How does a small protein take hold of an exposed β-strand? Backbone hydrogen bonds can line up a partner, but water offers those too, so the side chains have to suit their surroundings as well. On this target, an acyl-CoA thioesterase from Myxococcia, those surroundings mixed acidic, aliphatic and aromatic residues. Every structure and binding outcome here was computed, and none came from an assay.

The target's sequence was: MRHHTQRLRVNFVDTDLSGRIHYTAAMRYFETTEHALMRAVFAELDEERPMLPRVHVEADFKAMLSWEDEIDCTARILKVGRSSLTFGYDVVRSDDGLEVITGKIVAVSVDPRGRSAPLSDGLRAALEKDLAAGIP

The starting minibinder, 72 residues long, was: SNRQADALRRDAARIAERFGAEMRTRVDPDGTLHIRLENKDFVLEFEMELLPGADPETGGPFTLRIHFTPKN

In silico complex, binder last:
């Protein structure tokens, strides 16, 4: 399966006054890591990025993170549907490897009018080939 | 109350105001928070389920689910 791991630091703006993160920080970690993953995918293609609004988010918050903690966020393609992509996420604390957050996001490809549209043949082939190859 | 649940309530209220959506909130007997935002254009649903061992100070562990349904 194709994946990307991004080293991040918990920034002060991610935290409340106690120095501990809010749930919204996780969404930013997922988005940053997914962007890097998809940038790498589209570097292999001569195509414009489709509009991929998110329609479903799940996240399990298993342990706390604090300001200045370093984390490794991994995003991976879990499923390539006809008009949808499913991303999986893991966030681990860098110093001890503790898994602190897991997540799943479903995005749907849409046309300019906002209607569900199939993924392009080129994009689907690239995503399916990467899934079949199983290369990190 | 739970720190993360309070943050979610505030964020949902801001979204409801920004987009002119009706906001309905419900807490199940097991403590799961449900929030539904609805206007003519969309439904946006949040669910925050507190898991065994949840600590009000840290807010976790918990599961967050968010689902967006456009009305077209």

In the starting model, the binder's fourth strand paired with the target's strand from V55 to F61, while its first helix lay against target D16, I21, H22 and Y23. In each round, a script made replacements in the best binder so far, which I'll call the baseline.

## Round 1: positions 4 and 40

We began with Q to R at position 4 and K to D at position 40. The helix glutamine had hydrogen-bonded to the backbone of target I21 and Y23 and rested against H22, while the loop lysine had no steady partner. The predicted call was much weaker binding, and the baseline stood.

No reliable pose emerged. Arginine may have been too long for the glutamine's niche, but this round alone could not separate the two replacements.

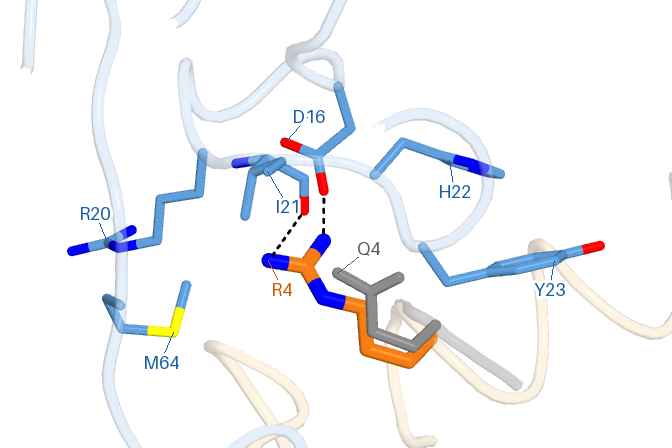
Q to R at position 4, with the old side chain gray, the new one orange, and target residues including I21, H22 and Y23 blue. Dashes in these pictures mark polar contacts in a single prediction; the text follows the consensus of the predictions, so the two can differ.

## Round 2: position 3

Next came R to H at position 3, where the helix arginine had leaned on target D16 and formed a salt bridge with it. What this produced in the model was essentially unaltered binding, and arginine stayed.

Histidine only grazed D16. The salt bridge was probably worth little, as is common for charge pairs open to water.

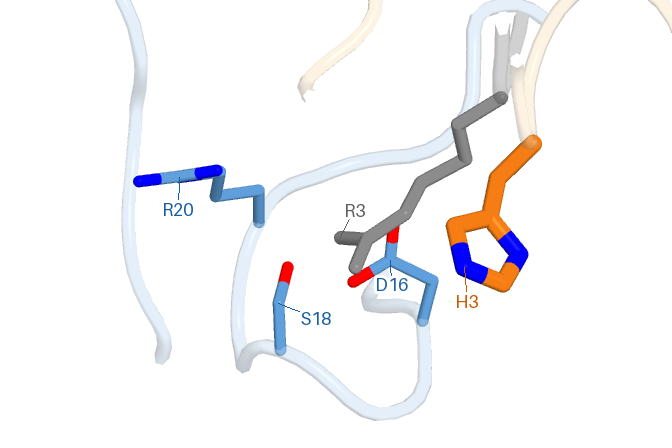
R to H at position 3, beside target D16, S18 and R20.

## Round 3: position 62

On the fourth strand, F to G at position 62 replaced a ring that had packed against target Y23 and F61. In silico, affinity declined relative to the baseline, so phenylalanine remained.

Glycine kept the backbone hydrogen bond to F61 but lost the packing. Binder M48 now touched target Y23, and binder P61 touched target F61, apparently without making up for the ring. Glycine may also have loosened the strand.

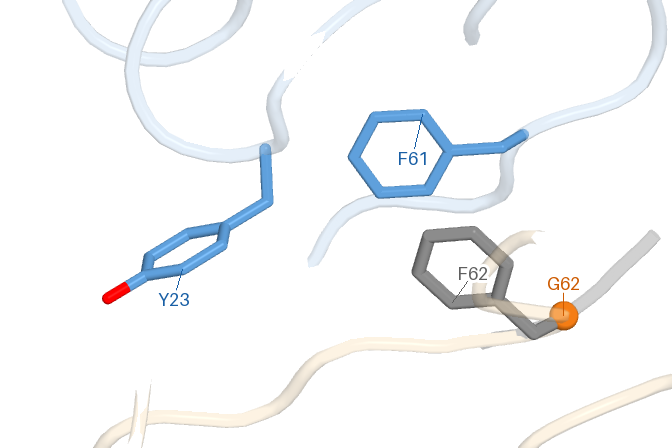
F to G at position 62, with target Y23 and F61.

## Round 4: position 60

In the loop leading into that strand, G to W at position 60 changed a residue with no lasting target contact. The predicted effect on binding was an improvement, and this variant became the baseline.

Tryptophan lay against target I21, F61, A63 and M64. Its broad indole ring likely covered a nonpolar patch that glycine, having no side chain, could not reach.

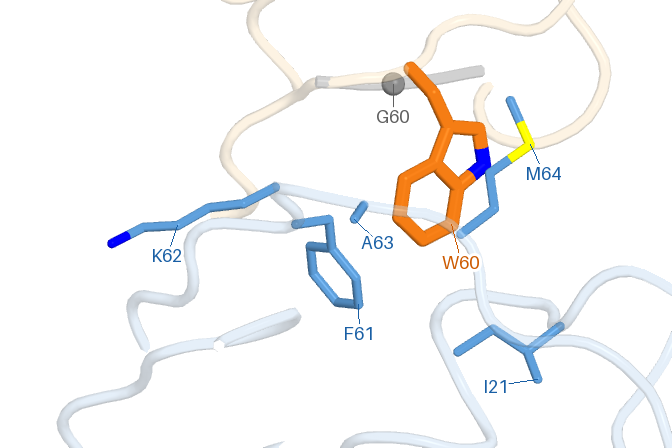
G to W at position 60, among target I21, F61, K62, A63 and M64.

## Round 5: position 40

K to D at position 40 then returned on its own, at a loop site without steady target contact. The predicted call was no real change in binding, and the replacement was not kept.

Aspartate found no partner either. That pointed to the arginine at position 4 as the likely trouble in round 1, although the baseline had since acquired W60.

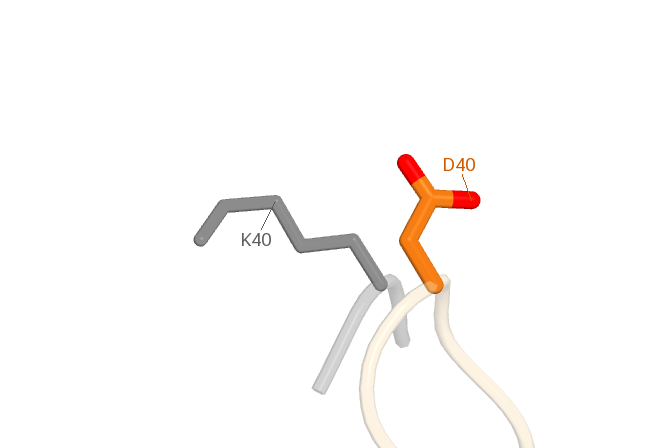
K to D at position 40, with no target residue near enough to draw.

## Round 6: position 14

R to A at position 14 shortened a first-helix side chain that had not consistently touched the target. What it produced was much the same computed binding, and the baseline stayed.

Alanine also made no steady contact. Elsewhere, the salt bridge between binder R3 and target D16 disappeared, again suggesting that it mattered little.

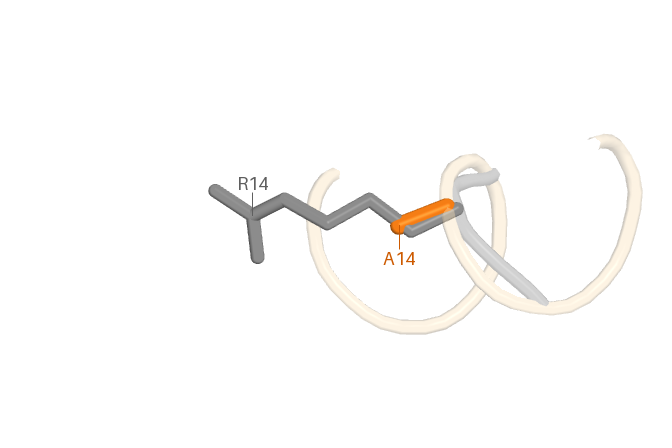
R to A at position 14, with no target residue within drawing range.

## Round 7: position 64

Now consider L to Q at position 64. This fourth-strand leucine had packed against target Y23 and shared a backbone hydrogen bond with target A59. Modelled affinity fell far below the baseline's, and leucine was retained.

The binder could not be placed with confidence, so there were no new contacts to read. Glutamine is close to leucine in size, which suggested that its polar amide was unwelcome in a nonpolar space.

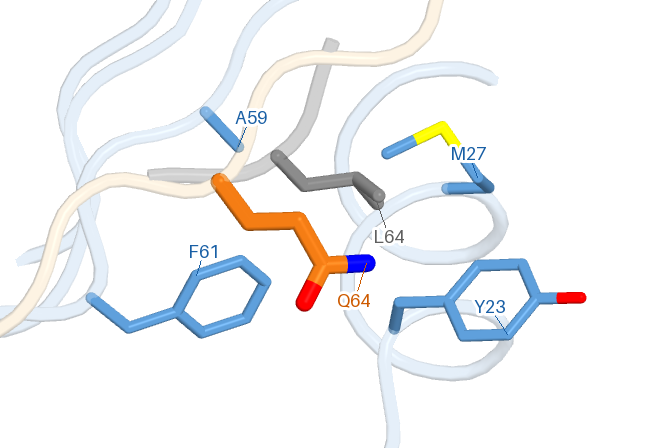
L to Q at position 64, with target Y23, M27, A59 and F61.

## Round 8: position 64

L to W at position 64 put a larger, aromatic residue where leucine had met target Y23 and A59. The predicted effect on binding was a large reduction, and the variant was dropped.

Tryptophan kept the backbone bond and the Y23 contact, and also reached target M27 and F61. Binder M48 and T63 gained packing too, while binder R3 lost its salt bridge. These contacts did not explain the drop, though the bulky ring may have strained the fit.

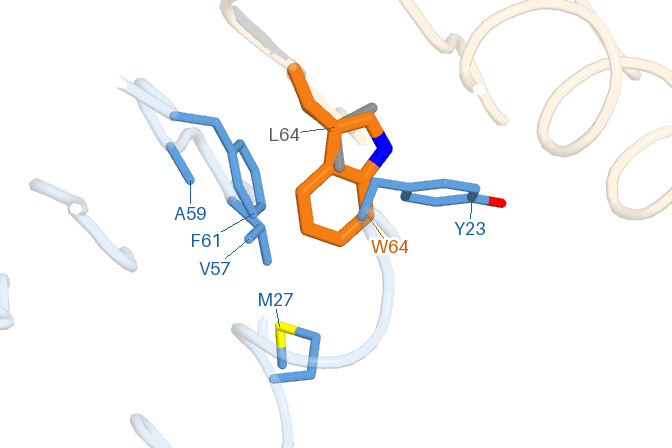
L to W at position 64, with target Y23, M27, V57, A59 and F61.

## Round 9: positions 4 and 25

Q to N at position 4 arrived with T to V at position 25. The glutamine had bonded to the backbone of target I21 and Y23 and touched H22; the threonine, on the first strand, had no regular target contact. The predicted call was enhanced binding, and both replacements entered the baseline.

Asparagine kept the glutamine's contacts and added packing against Y23, while valine stayed out of the interface. Binder W60 gained target R20, and binder A7 and F62 let go of target Y23. The shorter amide may have seated the helix better, or valine may have steadied its strand, but neither was tested alone.

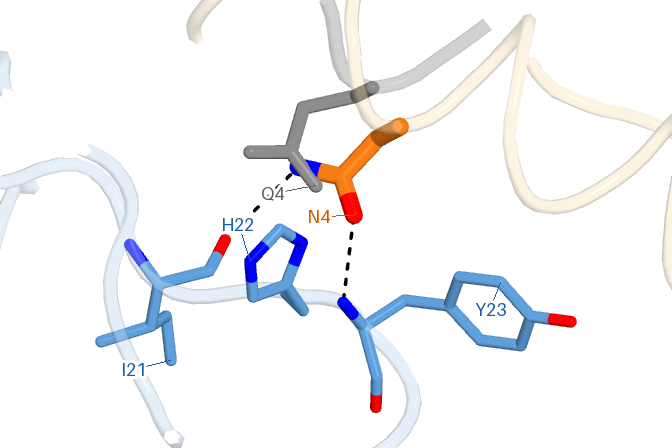
Q to N at position 4, beside target I21, H22 and Y23.

## Round 10: position 64

L to G at position 64 removed the side chain resting on target Y23, from the residue whose backbone paired with target A59. What this produced was far weaker predicted binding, leaving the baseline unchanged.

Glycine held only the backbone bond. Binder F62 and I66 picked up contact with Y23, but binder N4 lost target I21 and H22, and binder R3 lost target D16. The gap probably shifted the packing enough to unseat the helix.

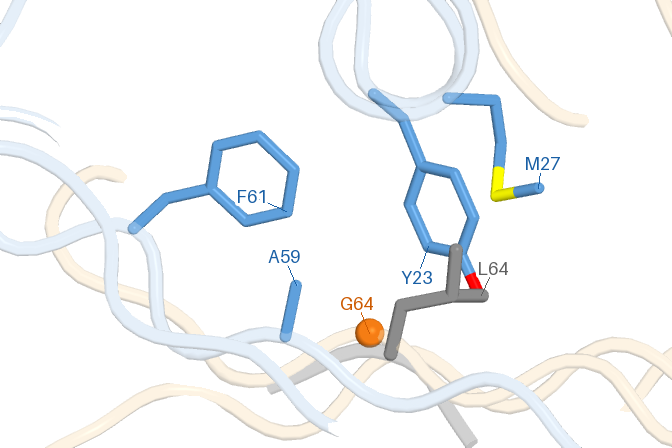
L to G at position 64, with target Y23, M27, A59 and F61.

## Round 11: positions 62 and 66

This round combined F to V at position 62 with I to K at position 66. The phenylalanine had met target F61 through both ring and backbone, and the isoleucine had paired with the backbone of target V57. In silico, affinity declined steeply, and neither replacement was kept.

The model settled on no trustworthy arrangement. Losing the ring, putting a charge among nonpolar neighbours, or both could have been responsible.

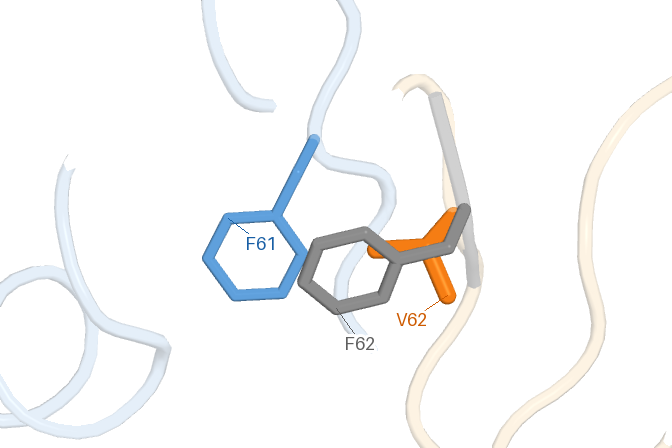
F to V at position 62, with target F61.

## Round 12: positions 8 and 65

L to V at position 8 came with R to Y at position 65. The helix leucine had touched target Y23, and the strand arginine had lain along target E58, forming a salt bridge. The computed effect on binding was a reduction, so the baseline held.

Both new residues still touched those partners, but tyrosine could not pair charges. Binder A7 regained target Y23, and binder L51 lost a contact with target D60. Either the missing charge or valine, smaller and less suited to a helix, might have caused the loss.

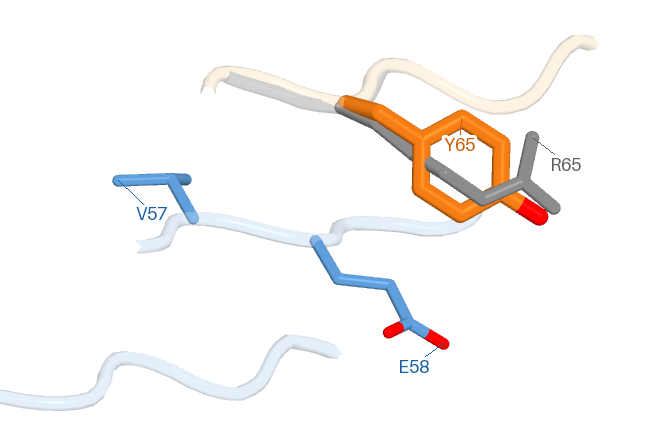
R to Y at position 65, with target V57 and E58.

## Round 13: position 68

F to W at position 68 enlarged a fourth-strand residue that had packed against target V55 and bonded to its backbone. The predicted call was about equal binding, and phenylalanine stayed.

Tryptophan preserved both interactions and added none. There seemed to be room for a bigger ring, but nothing more for it to grip.

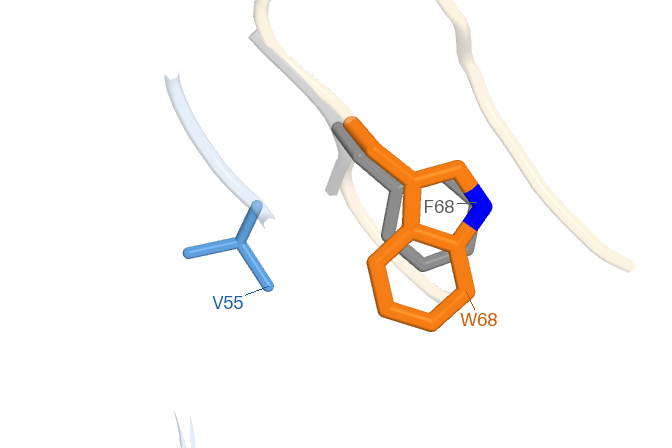
F to W at position 68, with target V55.

## Round 14: positions 61 and 64

P to I at position 61 was paired with L to N at position 64. The loop proline had rested against target K62, and the leucine had engaged target Y23 and A59. What the pair produced was much weaker modelled binding, and it was set aside.

No dependable complex was found. A polar amide at position 64 echoed round 7, although losing proline's rigidity could also have contributed.

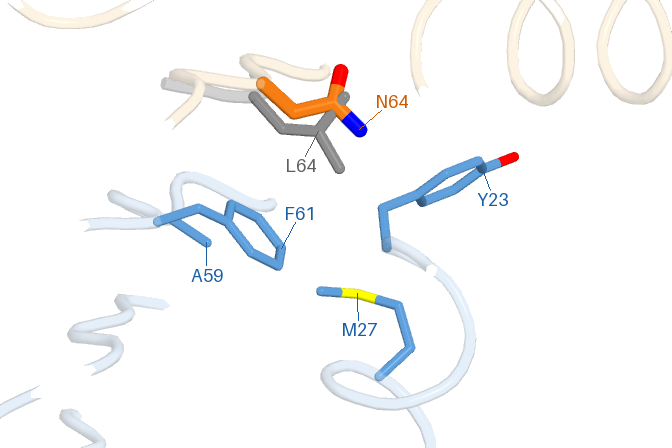
L to N at position 64, laid onto the earlier design's pose, with target Y23, M27, A59 and F61.

## Round 15: positions 62 and 66

F to M at position 62 and I to H at position 66 changed the strand residues paired with target F61 and V57, respectively. Predicted affinity dropped far below the baseline's, and neither was carried forward.

Both backbone bonds survived, with methionine touching target Y23 and F61 and histidine touching V57. Yet binder N4 lost target I21 and H22, and binder R3 lost target D16. One or both strand replacements may have displaced the helix.

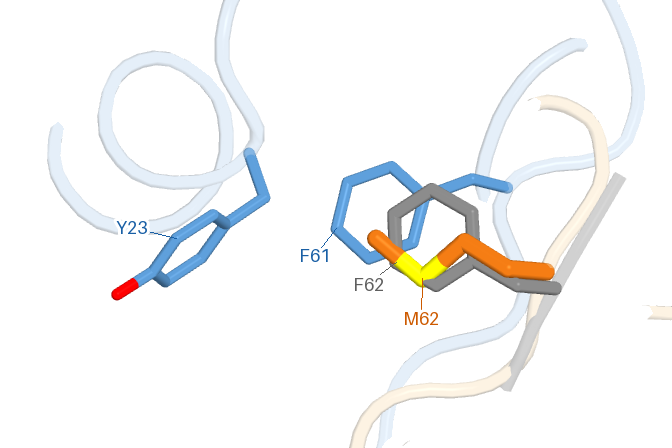
F to M at position 62, with target Y23 and F61.

## Round 16: position 8

L to F at position 8 offered an aromatic ring where the helix leucine had met target Y23. The expected effect on binding was a large reduction, so leucine remained.

Phenylalanine still touched Y23, binder D11 gained packing there, and binder L64 reached target F61. But binder R3 and N4 lost the same contacts as in round 15. The extra bulk plausibly levered the start of the helix away.

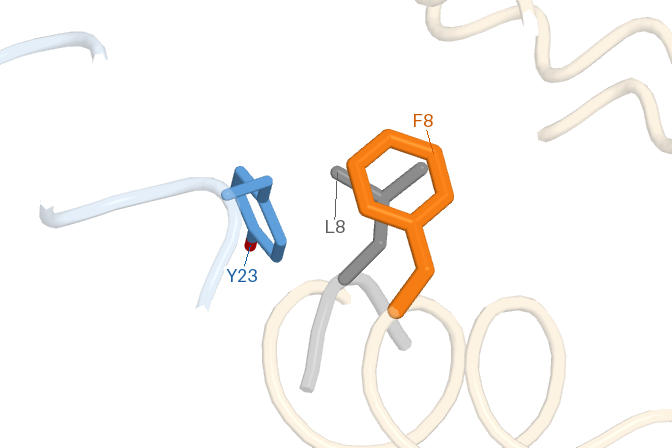
L to F at position 8, with target Y23.

## Round 17: position 61

P to Y at position 61 changed the loop residue lying against target K62. The predicted call was sharply reduced binding, and proline was kept.

Tyrosine still touched K62, and binder A7 and F62 regained target Y23. However, binder N4 lost its bond to target I21, and binder L51 left target D60. Proline's constrained backbone probably shaped the entry into the strand in a way tyrosine could not.

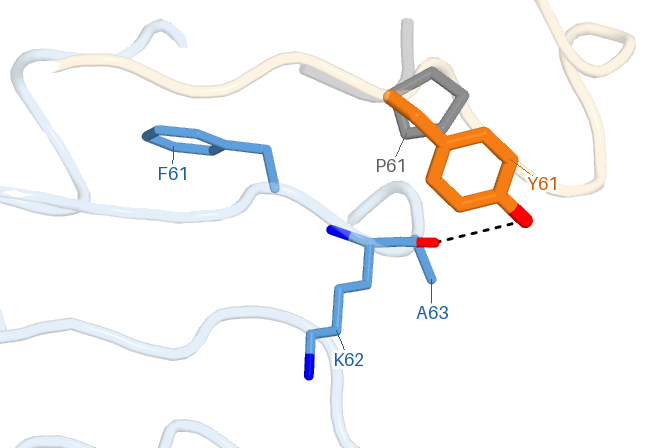
P to Y at position 61, with target F61, K62 and A63.

## Round 18: position 63

T to S at position 63 took a methyl group from a strand residue that had hydrogen-bonded to target D60. In silico, affinity was on par with the baseline, and threonine stayed.

Serine touched D60 without the hydrogen bond, suggesting that this bond contributed little.

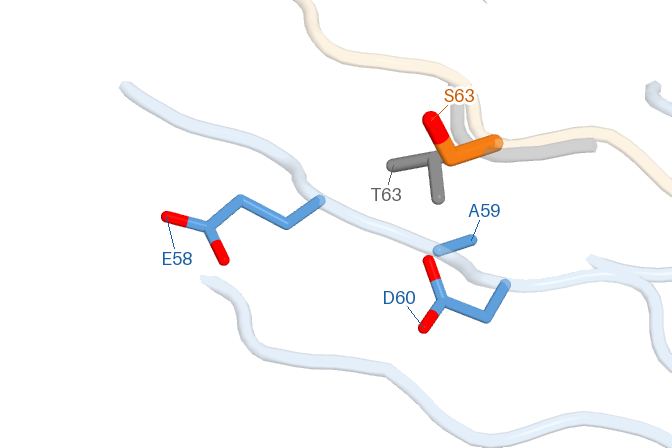
T to S at position 63, with target E58, A59 and D60.

## What the target asked for

The best design carried G to W at position 60, Q to N at position 4 and T to V at position 25, and was predicted to bind far better than the starting one.

Its sequence was: SNRNADALRRDAARIAERFGAEMRVRVDPDGTLHIRLENKDFVLEFEMELLPGADPETGWPFTLRIHFTPKN

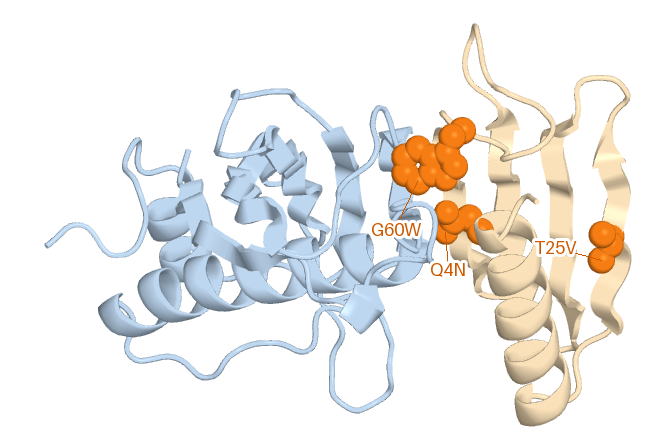
The whole final complex, with the target pale blue, the binder pale orange, and side chains that differ from the start as orange spheres.

The predictions favored a binder strand whose positions 62, 64, 66 and 68 paired with the backbone of target F61, A59, V57 and V55. Position 64 wanted a medium, nonpolar side chain against target Y23, since leucine far outdid polar, bulky and absent ones. Phenylalanine was preferred at 62, and either phenylalanine or tryptophan served at 68. Binder R65 and I66 looked worth keeping, though neither was changed alone. In the preceding loop, the models favored tryptophan at 60 over the target's nonpolar patch, followed by proline at 61.

On the binder's helix, they favored leucine at 8 and an amide at 4 that could reach the backbone of target I21 and Y23. The salt bridge at binder position 3 and the hydrogen bond at 63 appeared dispensable. What the predictions argued against was glycine in the pairing strand, probably arginine at 4, and extra bulk at 8 or 64, even when it brought more contacts.